Stepwise editing of a nanobody against the DNA repair ATPase RecN

The target was RecN from Bacillaceae, possibly a single domain of the protein: MSTKSDLIYEQLRSLYYQVTSFYNELNKYQSQYDKQISEIYHELERVELNHVNAYEYALKLQDVLRKRRVVKDELARLQPVRNYVNETFNELQKQIDRVISKSNEIRKSLNVTLSISEVLKASE

The starting binder was a 119-residue nanobody: QVQLVESGGGLVQAGGSLRLSCAASGSTFGYLGDGWYRQAPGKQRELVATIGMLGLAEYADSVKGRFTISRDNAKNTVYLQMNSLKPEDTAVYYCRHKKGGLYGVEDYWGQGTQVTVSS

Computed backbone of the complex, before any changes:
């Protein structure tokens, strides 16, 4: 079936896509919290405050700000890996494609049909 | 290999509810995004709902507030709870799973489950 190298390429590519998916999802959560904060600010412009509802608004705002902080922290922790993935994705894919294409070309021209597992009789 | 087994479709009166399930084997939900699509007779397949790695759910406008997507990681199953069903929801519903592969993201689809909503 596939070579050992193909398995490794598959796993690496899956991780690249997972990093991007994780980063994008975190940004969506941050945007949702930003919208919630904006809504609280707009409400504060309209309402007549008293000691009861002022406390309620403060708790509401505190809750959203704390949740947003956690998302921002996770984004910051992910940023180096996201930058690396973003910078290297296309070139890594090109290099893998070139090697596989050349390998297939050589195997076809030399009539090589055996898999690495068949040659080495390794259990995988 | 990757297999997706859908269940929970059927005939239901307008206003009723159904819960669709999609169980996966040979791959795990929750890493690259998974979801539900539907195709009505004579129409193109359209997105219904997606659920992301962190549980962020997104819905087509036509189903917002009525449908809920969820994932049970222990059962490796994605669900679509459909409430307040309308005749226009009648379609074959497909589970979609994304997996990283050698040449990019691979899409896997279930065989589909029929949902028919009578007036």
């Amino acid at each position: 079936m596939s070579t050992k190298s193909d398995l490794i390429y598959e796993q690496l590519r899956s991780l690249y896509y997972q990093v991007t998916s994780f980063y994008n999802e975190l940004n969506k959560y941050q945007s949702q919290y930003d919208k919630q904060i904006s809504e609280i600010y707009h409400e504060l412009e309209r309402v007549e405050l008293n000691h009861v509802n002022a406390y309620e608004y403060a708790l509401k705002l505190q809750d959203v700000l704390r949740k947003r902080r956690v998302v921002k922290d996770e984004l910051a922790r992910l940023q180096p890996v996201r930058n690396y993935v973003n910078e290297t994705f296309n070139e890594l894919q090109k290099q893998i494609d070139r090697v596989i294409s050349k390998s297939n070309e050589i195997r076809k021209s030399l009539n090589v049909t055996l898999s690495i597992s068949e040659v080495l009789k390794a259990s995988e | 290999q990757v297999q997706l087994v859908e269940s929970g479709g059927g005939l239901v009166q307008a206003g009723g509810s159904l819960r669709l399930s999609c169980a996966a084997s040979g791959s795990t939900f929750g890493y690259l995004g998974d979801g539900w699509y539907r195709q009505a007779p004579g129409k193109q397949r359209e997105l219904v709902a997606t659920i992301g790695m962190l549980g962020l759910a997104e819905y087509a406008d036509s189903v917002k507030g009525r449908f809920t997507i969820s994932r049970d990681n222990a059962k490796n199953t994605v669900y679509l709870q459909m409430n307040s069903l309308k005749p226009e929801d009648t379609a074959v519903y497909y589970c979609r799973h994304k997996k990283g592969g050698l040449y990019g993201v691979e899409d896997y689809w279930g065989q589909g489950t029929q949902v028919t909503v009578s007036s």

The site lay on target helices, taking in residues between Asp6 and Gln32 and, further along the chain, Ile96, Ile100 and Asn104. At the start, the binder's CDR1 loop met target Tyr17 and Gln18, CDR2 lay along the stretch from Phe22 to Tyr29, and CDR3 reached Tyr9, Arg13, Tyr17 and Ile100. Both chains are numbered sequentially, without an antibody numbering scheme. All structures were modeled, and every outcome is a prediction drawn from the modeled interface rather than a measurement. Each round edited the working design, the best one up to that point, and was judged against it.

The first round, Leu56→Trp in CDR2, was expected to help. The leucine had rested against target Glu25, Lys28 and Tyr29, with its backbone hydrogen-bonded to Glu25 and Tyr29. Tryptophan preserved all of this and also reached target Gln32. Its broad indole ring probably covered more of the surface formed by the tyrosine and the carbon stems of the neighboring polar side chains. Trp56 entered the working design.

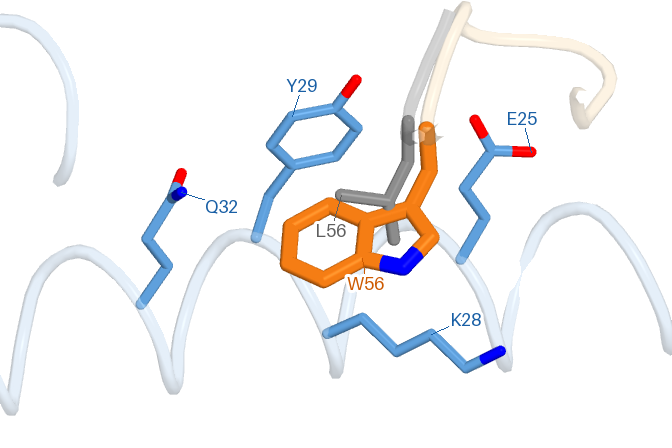
Leu56→Trp beside target Glu25, Lys28, Tyr29 and Gln32, with the old side chain in gray, the new one in orange and the target's residues in blue. Dashes in these pictures mark polar contacts in a single prediction; the text counts only contacts that most of the models share.

In the second round, Trp56→Asn was expected to hurt severely. Where tryptophan had spanned the target helix from Glu25 to Gln32, the variant could not be placed on the target with confidence, so its contacts could not be read. A short, polar amide presumably offered too little of the nonpolar surface that both leucine and tryptophan had supplied.

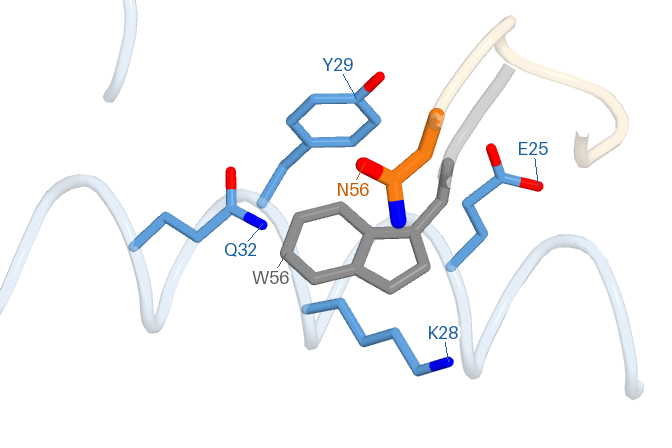
Trp56→Asn with target Glu25, Lys28, Tyr29 and Gln32.

Trp56→His, in the third round, was also expected to hurt badly, and again no reliable binding arrangement emerged. Histidine is aromatic, but smaller and more polar than tryptophan. Since leucine had been tolerated, the position appeared to depend on hydrophobic bulk more than on a ring as such. Trp56 stayed.

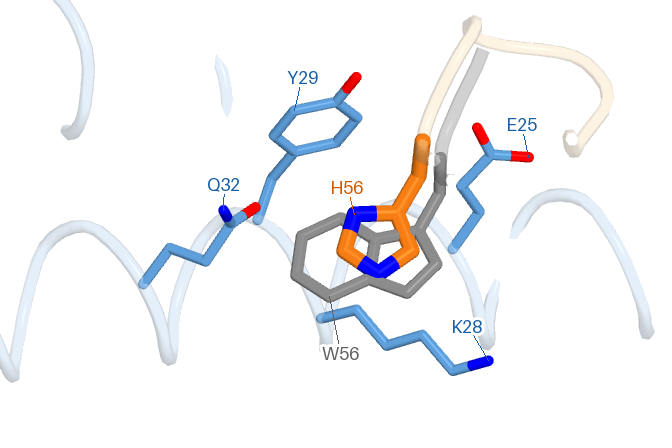
Trp56→His with target Glu25, Lys28, Tyr29 and Gln32.

The fourth round made Gly101→Tyr in CDR3, a change expected to hurt a great deal. The glycine had only grazed target Glu10 and Arg13, and the tyrosine variant had no dependable placement. There may have been no room for a ring, or the loop may have needed a backbone shape that glycine adopts most easily. The edit was dropped.

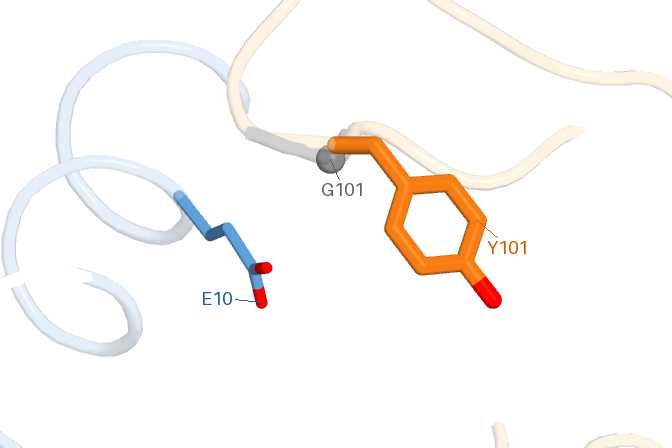
Gly101→Tyr near target Glu10.

Gly100→Ala, in the fifth round, was expected to help. This glycine had made only faint contact with target Glu10, Ser14 and Tyr17, whereas alanine settled against Arg13, Ser14 and Tyr17. The backbone of binder Gly101 also gained a hydrogen bond to target Arg13, although binder Leu32 lost its contact with Gln18. The added methyl group plausibly filled a small gap against the helix and may have steadied the loop. Ala100 was carried forward.

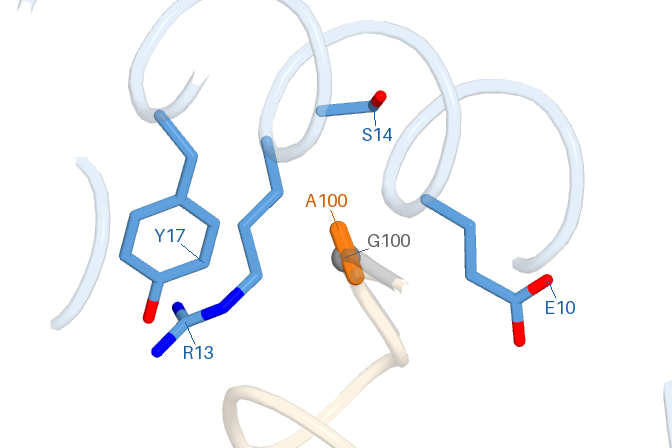
Gly100→Ala with target Glu10, Arg13, Ser14 and Tyr17.

The sixth round brought Phe29→Ser in CDR1, and this was expected to help as well. The phenylalanine had no persistent contact with the target, and serine merely brushed Glu10, so the main differences lay elsewhere. Binder Tyr31 exchanged its packing against target Gln18 for a backbone hydrogen bond to it, Leu32 regained contact with Gln18, and Gly101 lost its hydrogen bond to Arg13. The benefit was probably indirect, with a small polar residue letting CDR1 sit differently. Ser29 joined Trp56 and Ala100 in the working design.

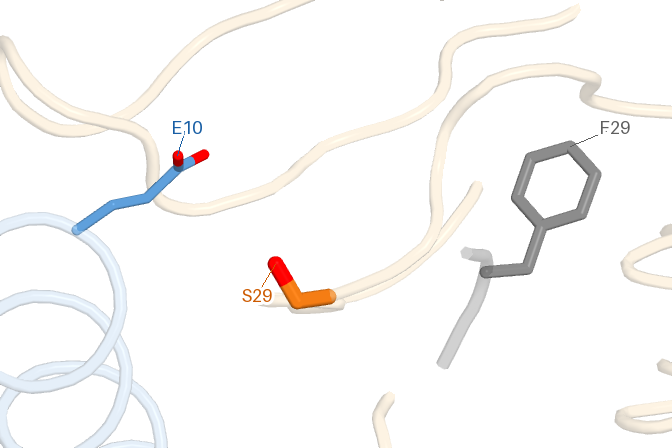
Phe29→Ser near target Glu10, with the old binder superimposed on the new pose.

For Leu54→Ile, the seventh round, little change was expected. In CDR2, the leucine nestled against target Phe22, Glu25 and Leu26, and its backbone hydrogen-bonded to Glu25 and Tyr29. Isoleucine kept the side-chain contacts and the bond to Glu25, but leaned on Tyr29 instead of bonding to it. This largely hydrophobic patch seemed to accept either isomer, and Leu54 was retained.

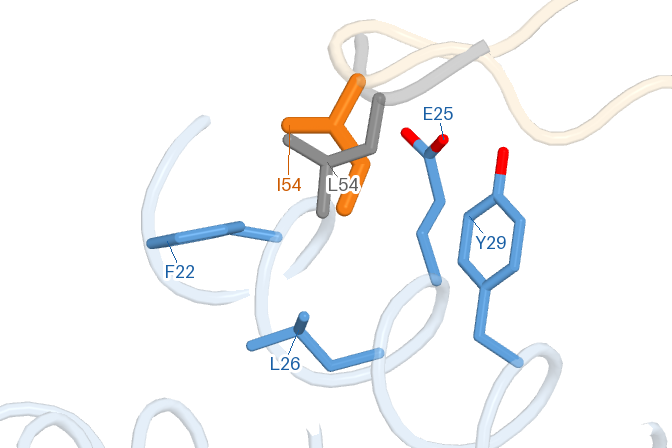
Leu54→Ile among target Phe22, Glu25, Leu26 and Tyr29.

In the eighth round, Leu54→Phe was expected to hurt. Phenylalanine maintained the backbone hydrogen bonds and still touched target Phe22 and Glu25, but it lost Leu26. The flat, rigid ring apparently fitted the patch less well than a branched aliphatic chain, and it was not adopted.

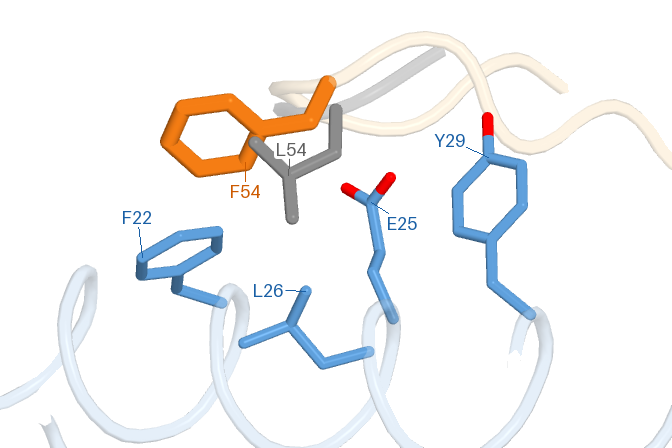
Leu54→Phe among target Phe22, Glu25, Leu26 and Tyr29.

The ninth round, Ser29→Leu, was likewise expected to hurt. Serine's light touch on target Glu10 disappeared, and leucine found no lasting partner. Binder Tyr31 reverted from hydrogen bonding with target Gln18 to simply lying against it, and binder Met53 lost the contact it had by then with Gln18. Leucine thus resembled the original phenylalanine, suggesting that a bulky hydrophobic residue here held CDR1 in a less favorable position. Ser29 remained.

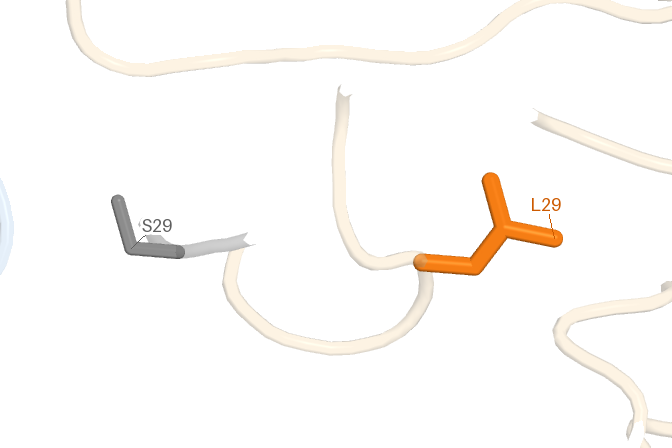
Ser29→Leu, with the old binder superimposed on the new pose and no target residue near enough to be drawn.

Gly55→Asp, in the tenth round, was expected to make no appreciable difference. The glycine backbone had hydrogen-bonded to target Glu25, while aspartate only skimmed Glu25 and Tyr29. The contacts did not explain why losing that bond and placing an acid near a glutamate cost so little. Gly55 was kept.

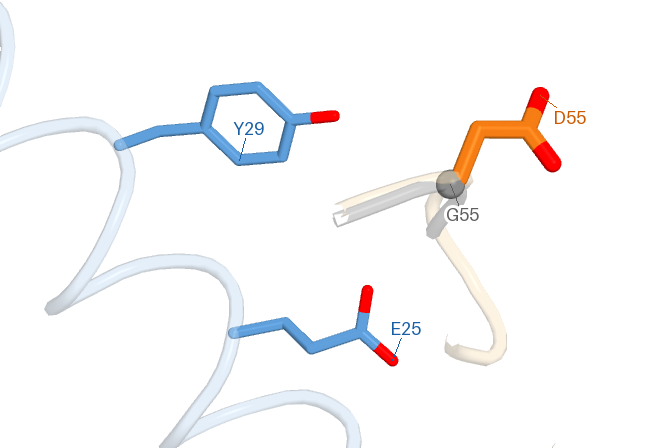
Gly55→Asp beside target Glu25 and Tyr29.

The eleventh round made Leu54→Gln, which was expected to hurt heavily. Leucine had covered target Phe22 and Leu26, but with glutamine the complex could not be modeled convincingly. A polar amide is costly to bury against such residues without hydrogen-bonding partners. Together with the isoleucine and phenylalanine variants, this suggested a need for both hydrophobicity and a compact, branched shape, so Leu54 stayed.

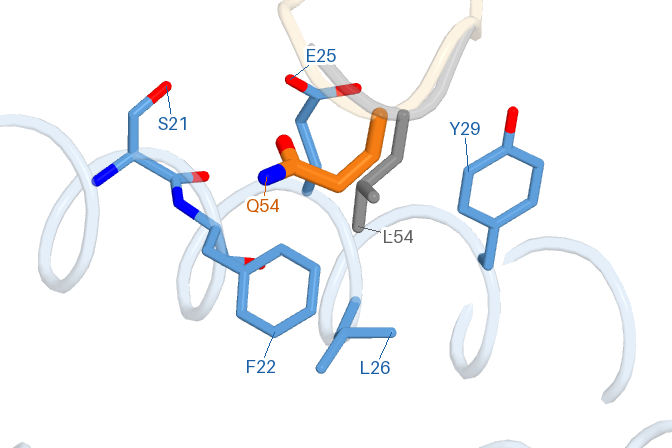
Leu54→Gln with target Ser21, Phe22, Glu25, Leu26 and Tyr29, the variant superimposed on the earlier design's pose.

In the twelfth round, Leu102→Phe in CDR3 was expected to hurt. Both side chains lay against target Asp6, Tyr9 and Ile100, and the backbone hydrogen bond to Arg13 survived. The visible loss was next door, where binder Tyr103 no longer met target Ile100. The larger ring may have nudged its neighbor away, and the edit was set aside.

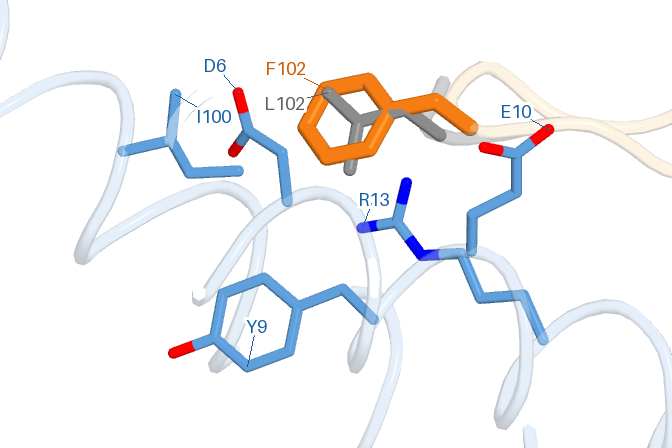
Leu102→Phe with target Asp6, Tyr9, Glu10, Arg13 and Ile100.

Leu32→Glu, the thirteenth round, was expected to hurt too. This CDR1 leucine had rested on target Tyr17 and Gln18. Glutamate kept the Tyr17 contact and formed hydrogen bonds to Ser21 and the backbone of Gln18, while binder Tyr103 again parted from target Ile100. The new bonds probably failed to repay the lost packing and the cost of stripping water from a carboxylate. Leu32 was retained.

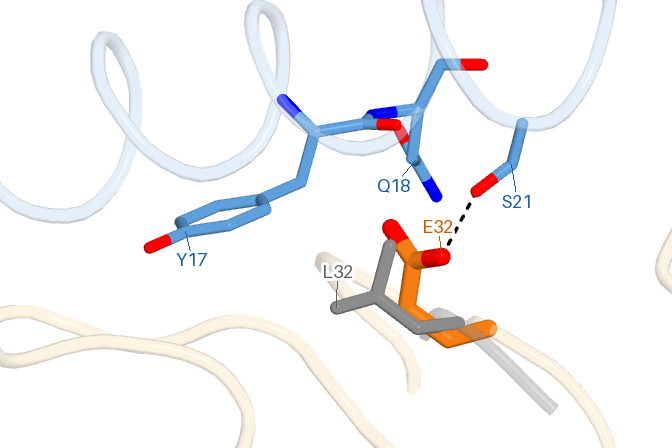
Leu32→Glu with target Tyr17, Gln18 and Ser21.

The fourteenth round, Tyr31→Phe, was expected to leave binding about the same. Both residues hydrogen-bonded to target Gln18 through the backbone, an interaction that does not involve the tyrosine hydroxyl. That group therefore appeared dispensable, but removing it offered no gain, and Tyr31 stayed.

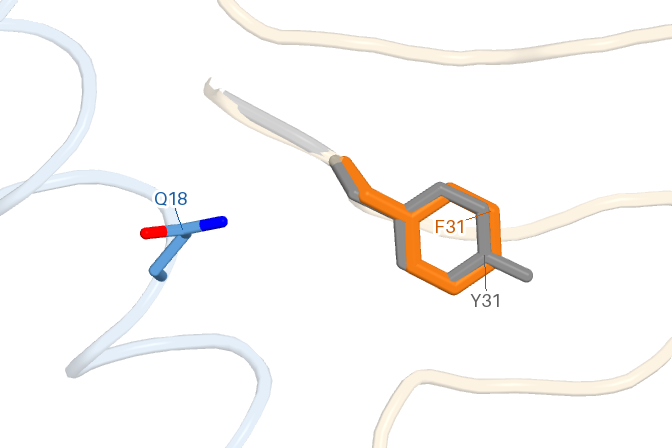
Tyr31→Phe beside target Gln18.

In the fifteenth round, Gly104→Tyr in CDR3 was expected to hurt greatly. The glycine had sat at the edge of contact with target Arg13 and Tyr17. Tyrosine made no stable contact of its own, and binder Leu102 lost its hold on target Ile100. The substitution probably reshaped the loop and displaced a useful residue, and it was discarded.

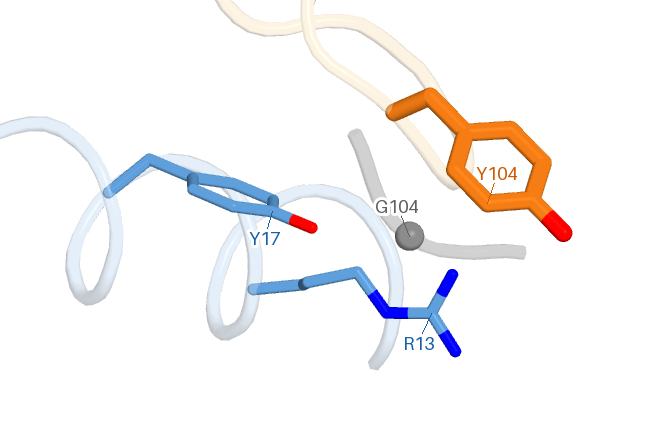
Gly104→Tyr near target Arg13 and Tyr17.

The best design overall carried Phe29→Ser/Leu56→Trp/Gly100→Ala. It was predicted to bind far better than the starting nanobody, although confidence in its modeled interface was only moderate. Its sequence was: QVQLVESGGGLVQAGGSLRLSCAASGSTSGYLGDGWYRQAPGKQRELVATIGMLGWAEYADSVKGRFTISRDNAKNTVYLQMNSLKPEDTAVYYCRHKKAGLYGVEDYWGQGTQVTVSS

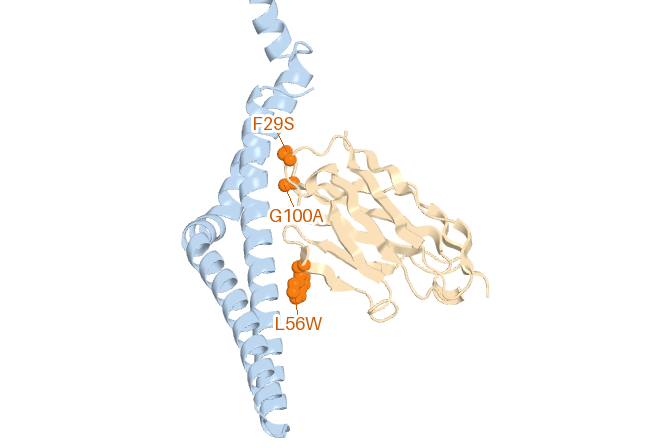
The whole final complex, with the target in pale blue, the binder in pale orange and the side chains that differ from the start as orange spheres.

Overall, the predictions favored nonpolar side chains fitted in size to each part of the RecN helices. In CDR2, this meant a large hydrophobic residue at 56, best tryptophan, across target Glu25, Lys28, Tyr29 and Gln32, and leucine or isoleucine at 54 against Phe22 and Leu26. In CDR3, it meant alanine at 100 against target Ser14 and Tyr17, and leucine at 102 against Asp6, Tyr9 and Ile100. In CDR1, leucine was preferred at 32 over target Tyr17 and Gln18, with a small polar residue at 29, while 31 accepted tyrosine or phenylalanine. Backbone hydrogen bonds to target Arg13, Gln18, Glu25 and Tyr29 completed the modeled interface, along with untested salt bridges from binder Glu58 to Lys28 and binder Lys99 to Glu10. The predictions argued against polar replacements at binder positions 32, 54 and 56, phenylalanine at 54 or 102, hydrophobic bulk at 29, and tyrosine in place of the glycines at 101 and 104.